Redesigning a minibinder against an NlpC/P60 domain

The target is an NlpC/P60 domain-containing protein from Enterobacteriaceae, and the sequence used here may be one domain of it. The site of interest is a surface formed by several loops and a short neighboring helix.

Target sequence: MEWNKEAAIRLINARAGTRSQHACARYTREAIAAGGIRLDTTNLAKNYGSLLERAGFVKLWPGETILEGDVIVIQGITANEAGHMAMFNGSFWVSDFRQSKDIYPGPGYRKARPAYQIYRMK

The starting minibinder has 88 residues: MKTLKERLKELFEEKYGEPIDSSQLLFPIKVDGEDAMLAVDSTEVLVLYKGKLYEAYREDEDTPDEFAISFEIDGKTYSATVNYKDEQ

Structure prediction before any mutation:
């Protein structure tokens, strides 16, 4: 087993700030690397889905129970075309900051409700 | 008489359908010599400038004391430095 989700979660929890640092994809990718899986990189968070799948993550079905270590990729909105990526720590979605409300990281996302996909290793 | 802070809160709620809460940090700032008000949260940067609300970009700057923002009006770029100590 090469996936150590506990190590990934420890790192992302430890690094998360109180506010966005415009680094959600990098922080999430580096947490995944701490768990033993190196992803290829891309410029925009919204494009990480295929990279996650190539690394062995699989898509979850709608309605599937979310577990710690799961990774979400959210498409962009007009105000933020990059999209978003974060890891679930068992209670919150976390990237370069901890999300306080739901899967959507901010009020623009909550209003627009762009498409998303959740991924899991194994 | 409404302050810039009060005006920003009204426009924020009009834009998003939810009120500003503790997830937003608020800063009085200067843009091109004019008083303005900034709201920043985990994914949004908004500037109230000359009565209108603009979506801004936070520069990728990592200092303990300050950060920079920029936004565009009609192709012209405006910028401001924001000091964390000025949070309201």
């Amino acid at each position: 087993m090469e996936w150590n989700k506990e190590a990934a979660i420890r790192l992302i929890n430890a690094r998360a700030g109180t506010r966005s640092q415009h680094a959600c994809a990098r922080y999430t990718r580096e947490a995944i690397a701490a768990g033993g899986i190196r992803l290829d990189t891309t410029n925009l968070a919204k494009n990480y889905g295929s990279l996650l799948e190539r690394a062995g993550f699989v898509k979850l079905w709608p309605g599937e129970t979310i577990l710690e270590g799961d990774v979400i990729v959210i498409q962009g909105i007009t105000a933020n075309e990059a999209g978003h990526m974060a890891m679930f720590n068992g209670s919150f979605w976390v990237s370069d900051f901890r999300q306080s409300k739901d899967i959507y990281p901010g009020p623009g996302y909550r209003k627009a409700r762009p498409a998303y996909q959740i991924y899991r290793m194994k | 008489m409404k302050t810039l802070k009060e005006r920003l809160k009204e426009l924020f709620e009009e834009k998003y359908g939810e009120p500003i809460d503790s997830s937003q940090l608020l800063f009085p700032i200067k843009v091109d010599g004019e008083d303005a008000m900034l709201a920043v949260d985990s994914t949004e940067v908004l500037v109230l400038y000359k009565g209108k609300l603009y979506e801004a970009y936070r520069e990728d700057e990592d200092t303990p004391d300050e950060f920079a923002i920029s936004f565009e009006i009609d192709g012209k770029t405006y910028s401001a430095t924001v000091n964390y100590k000025d949070e309201q």

All the complexes here are computer models, so both the structures and the binding outcomes are predictions and not measurements. Each variant makes a few replacements in the working design, the best binder so far, and is compared with it. At the outset, the model cannot place the binder on the target with confidence.

What happens when binder Tyr16 goes to Phe in the first helix and Leu25 to Phe in the first strand? Predicted affinity is lower. One replacement removes a hydroxyl and the other adds an aromatic ring, but neither design has a reliable placement, so contacts cannot explain the difference.

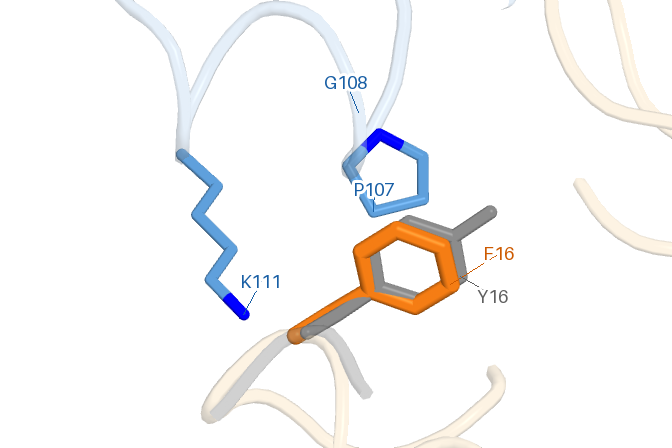
Tyr16 to Phe near target Pro107, Gly108 and Lys111, with the old side chain gray, the new one orange and target residues blue. Each close-up shows one of several predicted models, with close polar atoms joined by dashes; the text counts only contacts that most of the models share.

How does the binder fare with Asp21 to Gly, Gln24 to Met and Tyr84 to Phe, all in loops? It is predicted to bind worse. Each replacement removes a polar group, and the binder's position remains uncertain, leaving no contacts to interpret.

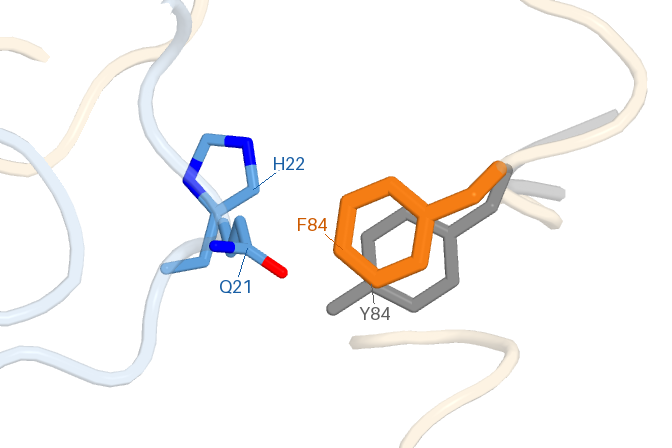
Tyr84 to Phe near target Gln21 and His22, with the old binder laid onto the new pose.

What about Phe12 to Leu in the first helix, with Arg58 to Gln in the fifth strand? Predicted affinity falls. The binder gives up an aromatic ring and a positive charge, but without a dependable complex the cost cannot be traced to either.

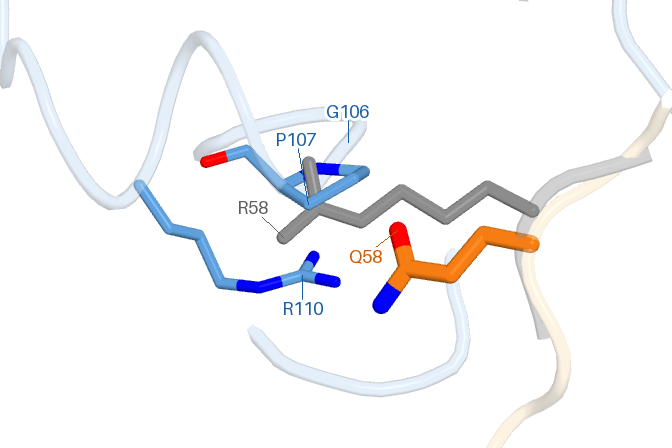
Arg58 to Gln near target Gly106, Pro107 and Arg110, with the old binder laid onto the new pose.

Suppose two acids go, through Glu18 to Gln in a loop and Asp60 to Gly in the fifth strand: what follows? The pair is predicted to be harmful. Again no clear binding mode emerges to show why, and the starting sequence remains the working design.

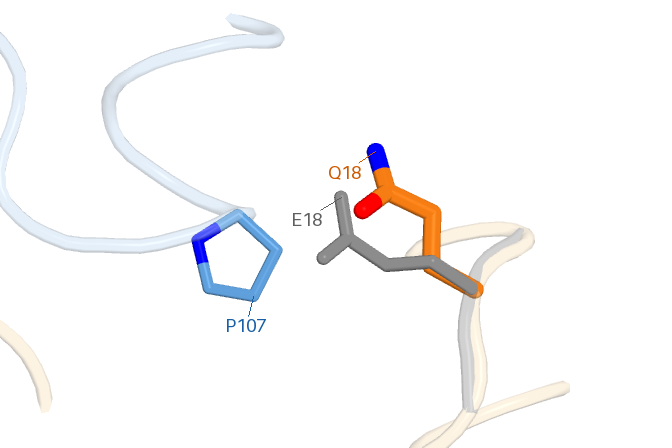
Glu18 to Gln near target Pro107, with the old binder laid onto the new pose.

What comes of Ser42 to Pro in a loop and Ala68 to Ser in the sixth strand? Predicted affinity rises, and the binder now has a credible place on the target. Its Pro42 rests against target Ser20 and Phe97, and makes a hydrogen bond to Ser20 through its backbone. Proline restricts a backbone and may steady this loop. Binder Ser68 makes no lasting contact, though it could act through the fold, so the credit stays with the pair. Both replacements enter the working design.

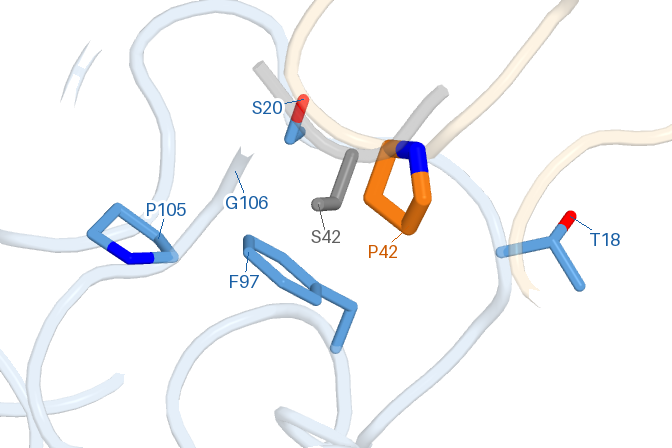
Ser42 to Pro beside target Thr18, Ser20, Phe97, Pro105 and Gly106.

How does that loop respond to Pro42 to Ala with Thr43 to Asn? Predicted affinity falls sharply, and the placement becomes uncertain. In the working design, binder Pro42 meets target Ser20 and Phe97, while binder Thr43 lies against target Phe97, Pro105 and Gly106. Asparagine lacks threonine's methyl group and may suit that largely nonpolar patch less well, but the two replacements are not separated here.

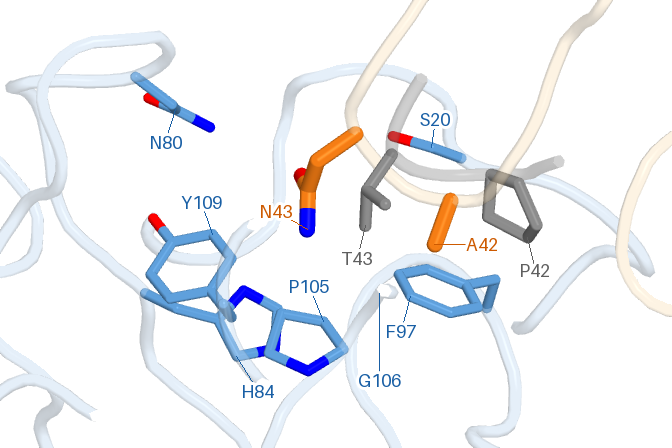
Thr43 to Asn and Pro42 to Ala beside target Ser20, Asn80, His84, Phe97, Pro105, Gly106 and Tyr109.

What if the loop takes Pro42 to Leu and Thr43 to Ser, while another loop takes Asp21 to Lys? The variant is predicted to bind much worse and has no reliable pose. Binder Asp21 forms a salt bridge with target Lys101, so lysine would trade attraction for repulsion. Leucine also adds bulk by target Ser20, and serine offers target Phe97 less to pack against. Any of these could contribute.

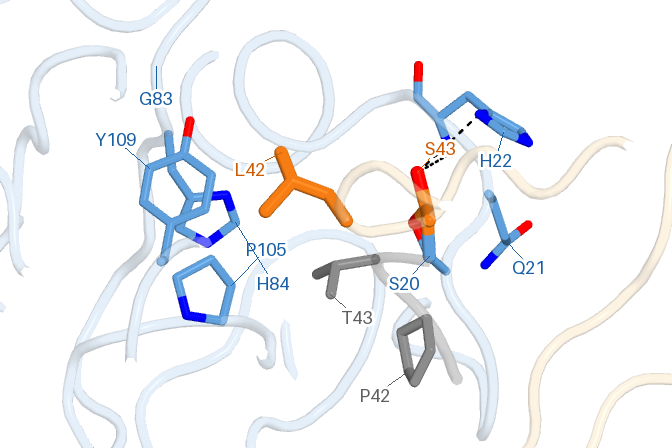
Thr43 to Ser and Pro42 to Leu beside target Ser20, Gln21, His22, Gly83, His84, Pro105 and Tyr109.

And Leu25 to Met together with Thr43 to Asn? Predicted affinity is far lower, with no trustworthy placement. Binder Leu25 has no steady contact to lose, so suspicion falls on disturbing the fit of Thr43 against target Phe97, Pro105 and Gly106, at least in this arrangement of the complex.

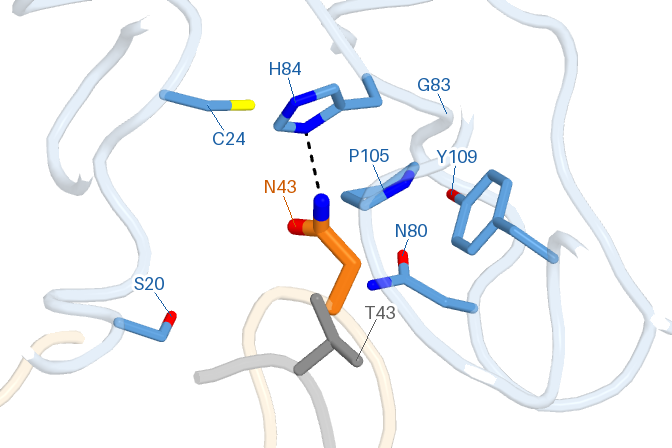
Thr43 to Asn beside target Ser20, Cys24, Asn80, Gly83, His84, Pro105 and Tyr109.

What does Thr43 to Asn do alongside Glu44 to Ile, at the start of the third strand? The combination is predicted to be very harmful. Binder Glu44 makes a hydrogen bond to the backbone of target Gly108, which an isoleucine side chain cannot do. Two adjacent contact residues change at once, and the model no longer settles on a pose.

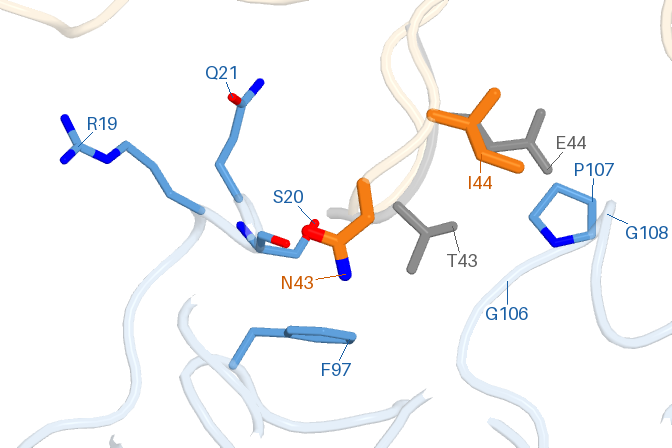
Thr43 to Asn and Glu44 to Ile, laid onto the earlier pose, near target Arg19, Ser20, Gln21, Phe97, Gly106, Pro107 and Gly108.

How does the first helix take Glu14 to Lys and Tyr16 to Leu? Predicted affinity falls steeply, and the binder's position is again in doubt. Its Tyr16 lies against target Pro107 and Gly108, a surface that a flat ring probably covers better than leucine does. Binder Glu14 only grazes target Lys111, but lysine there would bring like charges together.

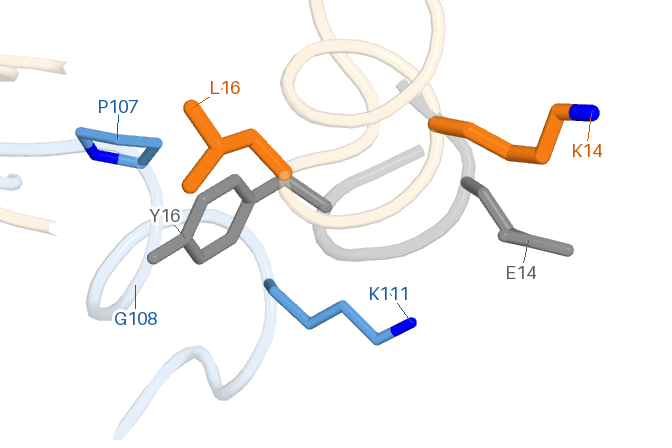
Tyr16 to Leu and Glu14 to Lys, laid onto the earlier pose, near target Pro107, Gly108 and Lys111.

What is the effect of Pro42 to Ala paired with Glu61 to Arg, in another loop? Predicted affinity is much higher. Binder Ala42 still touches target Phe97, and its hydrogen bond with target Ser20 runs from backbone to backbone. Unlike proline, alanine has a backbone NH to offer, which may help. Binder Glu61 only brushes target Arg19, and Arg61 makes no steady contact. The earlier variant with Ala42 also changed Thr43, so the partner replacement evidently matters. Ala42 and Arg61 are both kept.

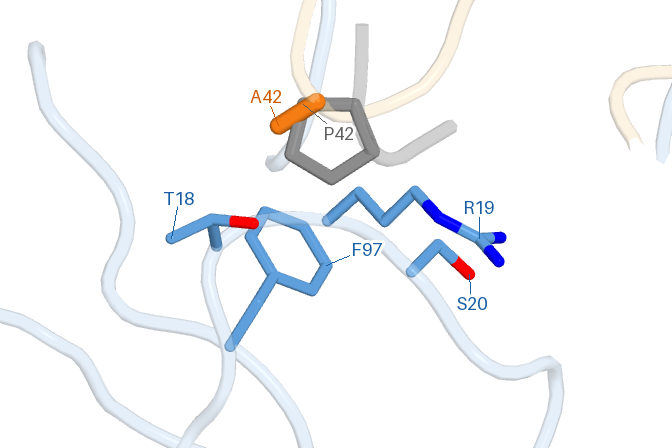
Pro42 to Ala beside target Thr18, Arg19, Ser20 and Phe97.

What follows from Glu18 to Arg, Ala42 to Val and Glu44 to Met? The binder is predicted to bind far worse, with no dependable pose. Its Glu18 forms salt bridges with target Lys101 and Arg110 and touches Pro107, so arginine plausibly clashes in charge. Valine may also crowd the backbone pairing with target Ser20, and methionine replaces an acid lying against target Pro107. Their shares are unknown.

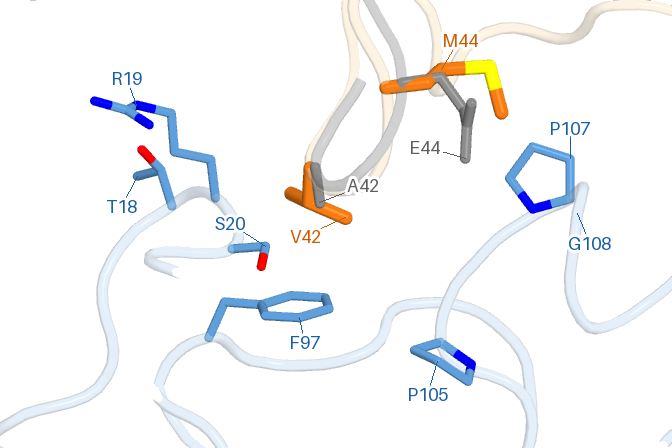
Ala42 to Val and Glu44 to Met, laid onto the earlier pose, near target Thr18, Arg19, Ser20, Phe97, Pro105, Pro107 and Gly108.

How do Thr43 to Asn and Glu44 to Ile fare on this working design, joined by Ile20 to Leu in a loop? Predicted affinity rises, and the binder shifts on the target. Position 43 leaves target Phe97, Pro105 and Gly106 to pack against Asn80 and Tyr109. The asparagine makes hydrogen bonds to Tyr109, to the backbone of Gly83 and, through its own backbone, to Asn80. Position 44 moves from target Pro107 to Ile77, Ala79, Gly108 and Tyr109, a mostly nonpolar patch suited to isoleucine. Position 20 makes no steady contact before or after.

The shift also brings binder Tyr16 against target Lys111, Glu18 against target Arg110 and Leu25 against target Arg19. Binder Asp21 loses its salt bridge to target Lys101, and Ala42 loses its backbone pairing with target Ser20 and its contact with Phe97. Earlier, the same Asn43 and Ile44 were predicted to be very harmful, so their value seems to depend on the company of Ala42, Arg61 or Leu20. All three new replacements are carried forward.

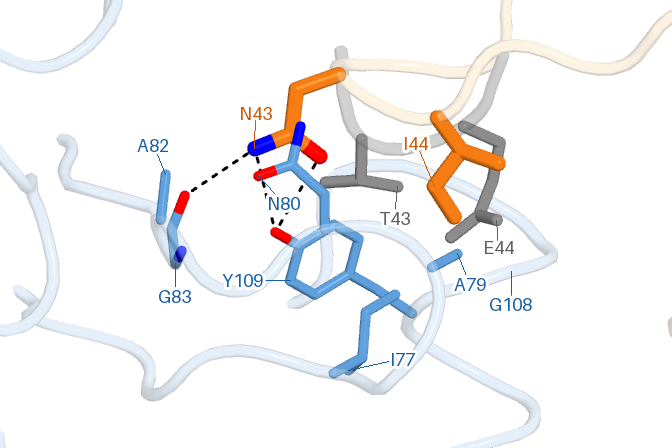
Thr43 to Asn and Glu44 to Ile, with the old binder laid onto the new pose, beside target Ile77, Ala79, Asn80, Ala82, Gly83, Gly108 and Tyr109.

What about Leu25 to Met with Ser68 to Ala? Predicted affinity is far lower. Methionine lies against target Arg19 just as leucine does, and neither residue at 68 holds a contact. Elsewhere, binder Arg58 gains a hydrogen bond to target His22, but Glu18 stops packing against target Arg110, and Asp41 loses its contact with target Gly106 and its hydrogen bond to the Gly108 backbone. The effect appears to be indirect.

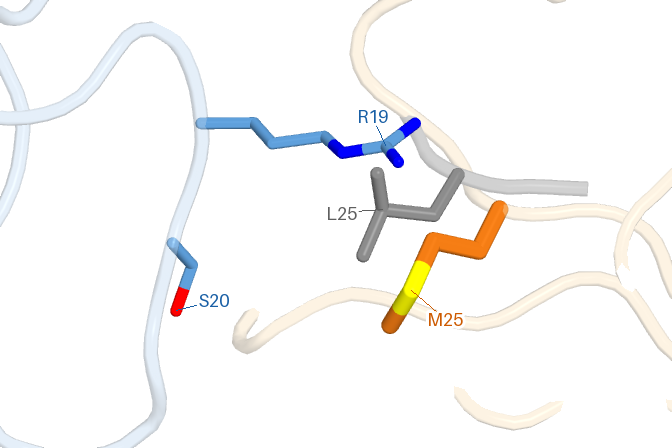
Leu25 to Met beside target Arg19 and Ser20.

And if Leu25 to Met comes instead with Arg61 to Gly in a loop and Glu66 to Ser in the sixth strand? This variant is predicted to bind better, and it becomes the working design. Binder Met25 again rests on target Arg19, while positions 61 and 66 make no steady contact before or after, so contacts do not explain the gain. Since Met25 is tolerated here, the preceding loss more likely involves Ser68 to Ala.

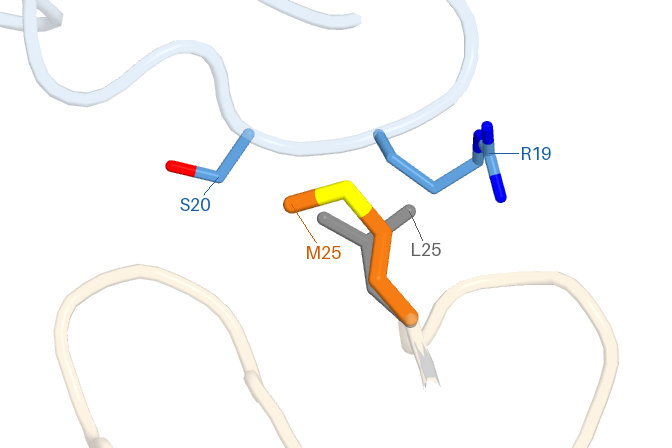
Leu25 to Met with target Arg19 and Ser20 drawn.

What happens with Glu55 to Trp in the fourth strand and Asp60 to Ile in the fifth? Predicted affinity falls a long way, and the pose becomes unreliable. Binder Glu55 sits against target Ala79, where tryptophan may be too large, and Asp60 only skims target His22. Exchanging two acids for hydrophobic residues could also unsettle the binder's sheet. Neither is kept.

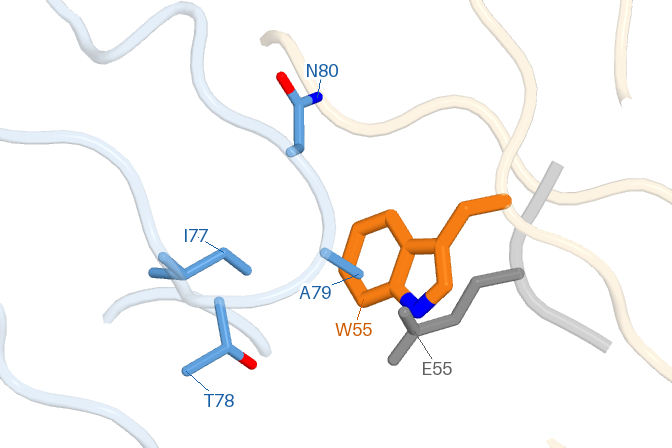
Glu55 to Trp near target Ile77, Thr78, Ala79 and Asn80.

The best design overall is the one that added Met25, Gly61 and Ser66, and it also carries Leu20, Ala42, Asn43, Ile44 and Ser68. It is predicted to bind far better than the start, with a confidently modeled interface.

Final sequence: MKTLKERLKELFEEKYGEPLDSSQMLFPIKVDGEDAMLAVDANIVLVLYKGKLYEAYREDGDTPDSFSISFEIDGKTYSATVNYKDEQ

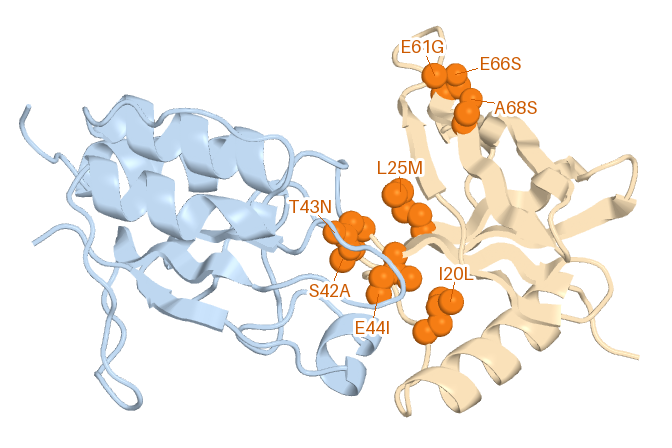
The final complex, with the target pale blue, the binder pale orange and side chains that differ from the start as orange spheres.

Against this target, the predictions favor an interface centered on binder positions 41 to 44. Asp41 bonds to the backbone of target Gly108, and a small residue at 42 fits by target Ser20 and Pro105. An amide at 43 makes hydrogen bonds among target Asn80, Gly83 and Tyr109, while a branched hydrophobic residue at 44 covers target Ile77, Ala79 and Tyr109. These last two are favored only together with the surrounding replacements.

Around that center, the models favor aromatic rings at binder 12 and 16 over target Pro107, an acid at 18 facing target Lys101 and Arg110, and methionine or leucine at 25 against target Arg19, which also forms a salt bridge with binder Glu87. Binder Glu55 and Arg58 rest on target Ala79 and His22, and Ser68 seems worth keeping despite its lack of contacts. The predictions disfavor positive charges facing the target's lysines and arginines, larger side chains at 42 or 55, and loss of the ring at 16, though each was tried only alongside other replacements.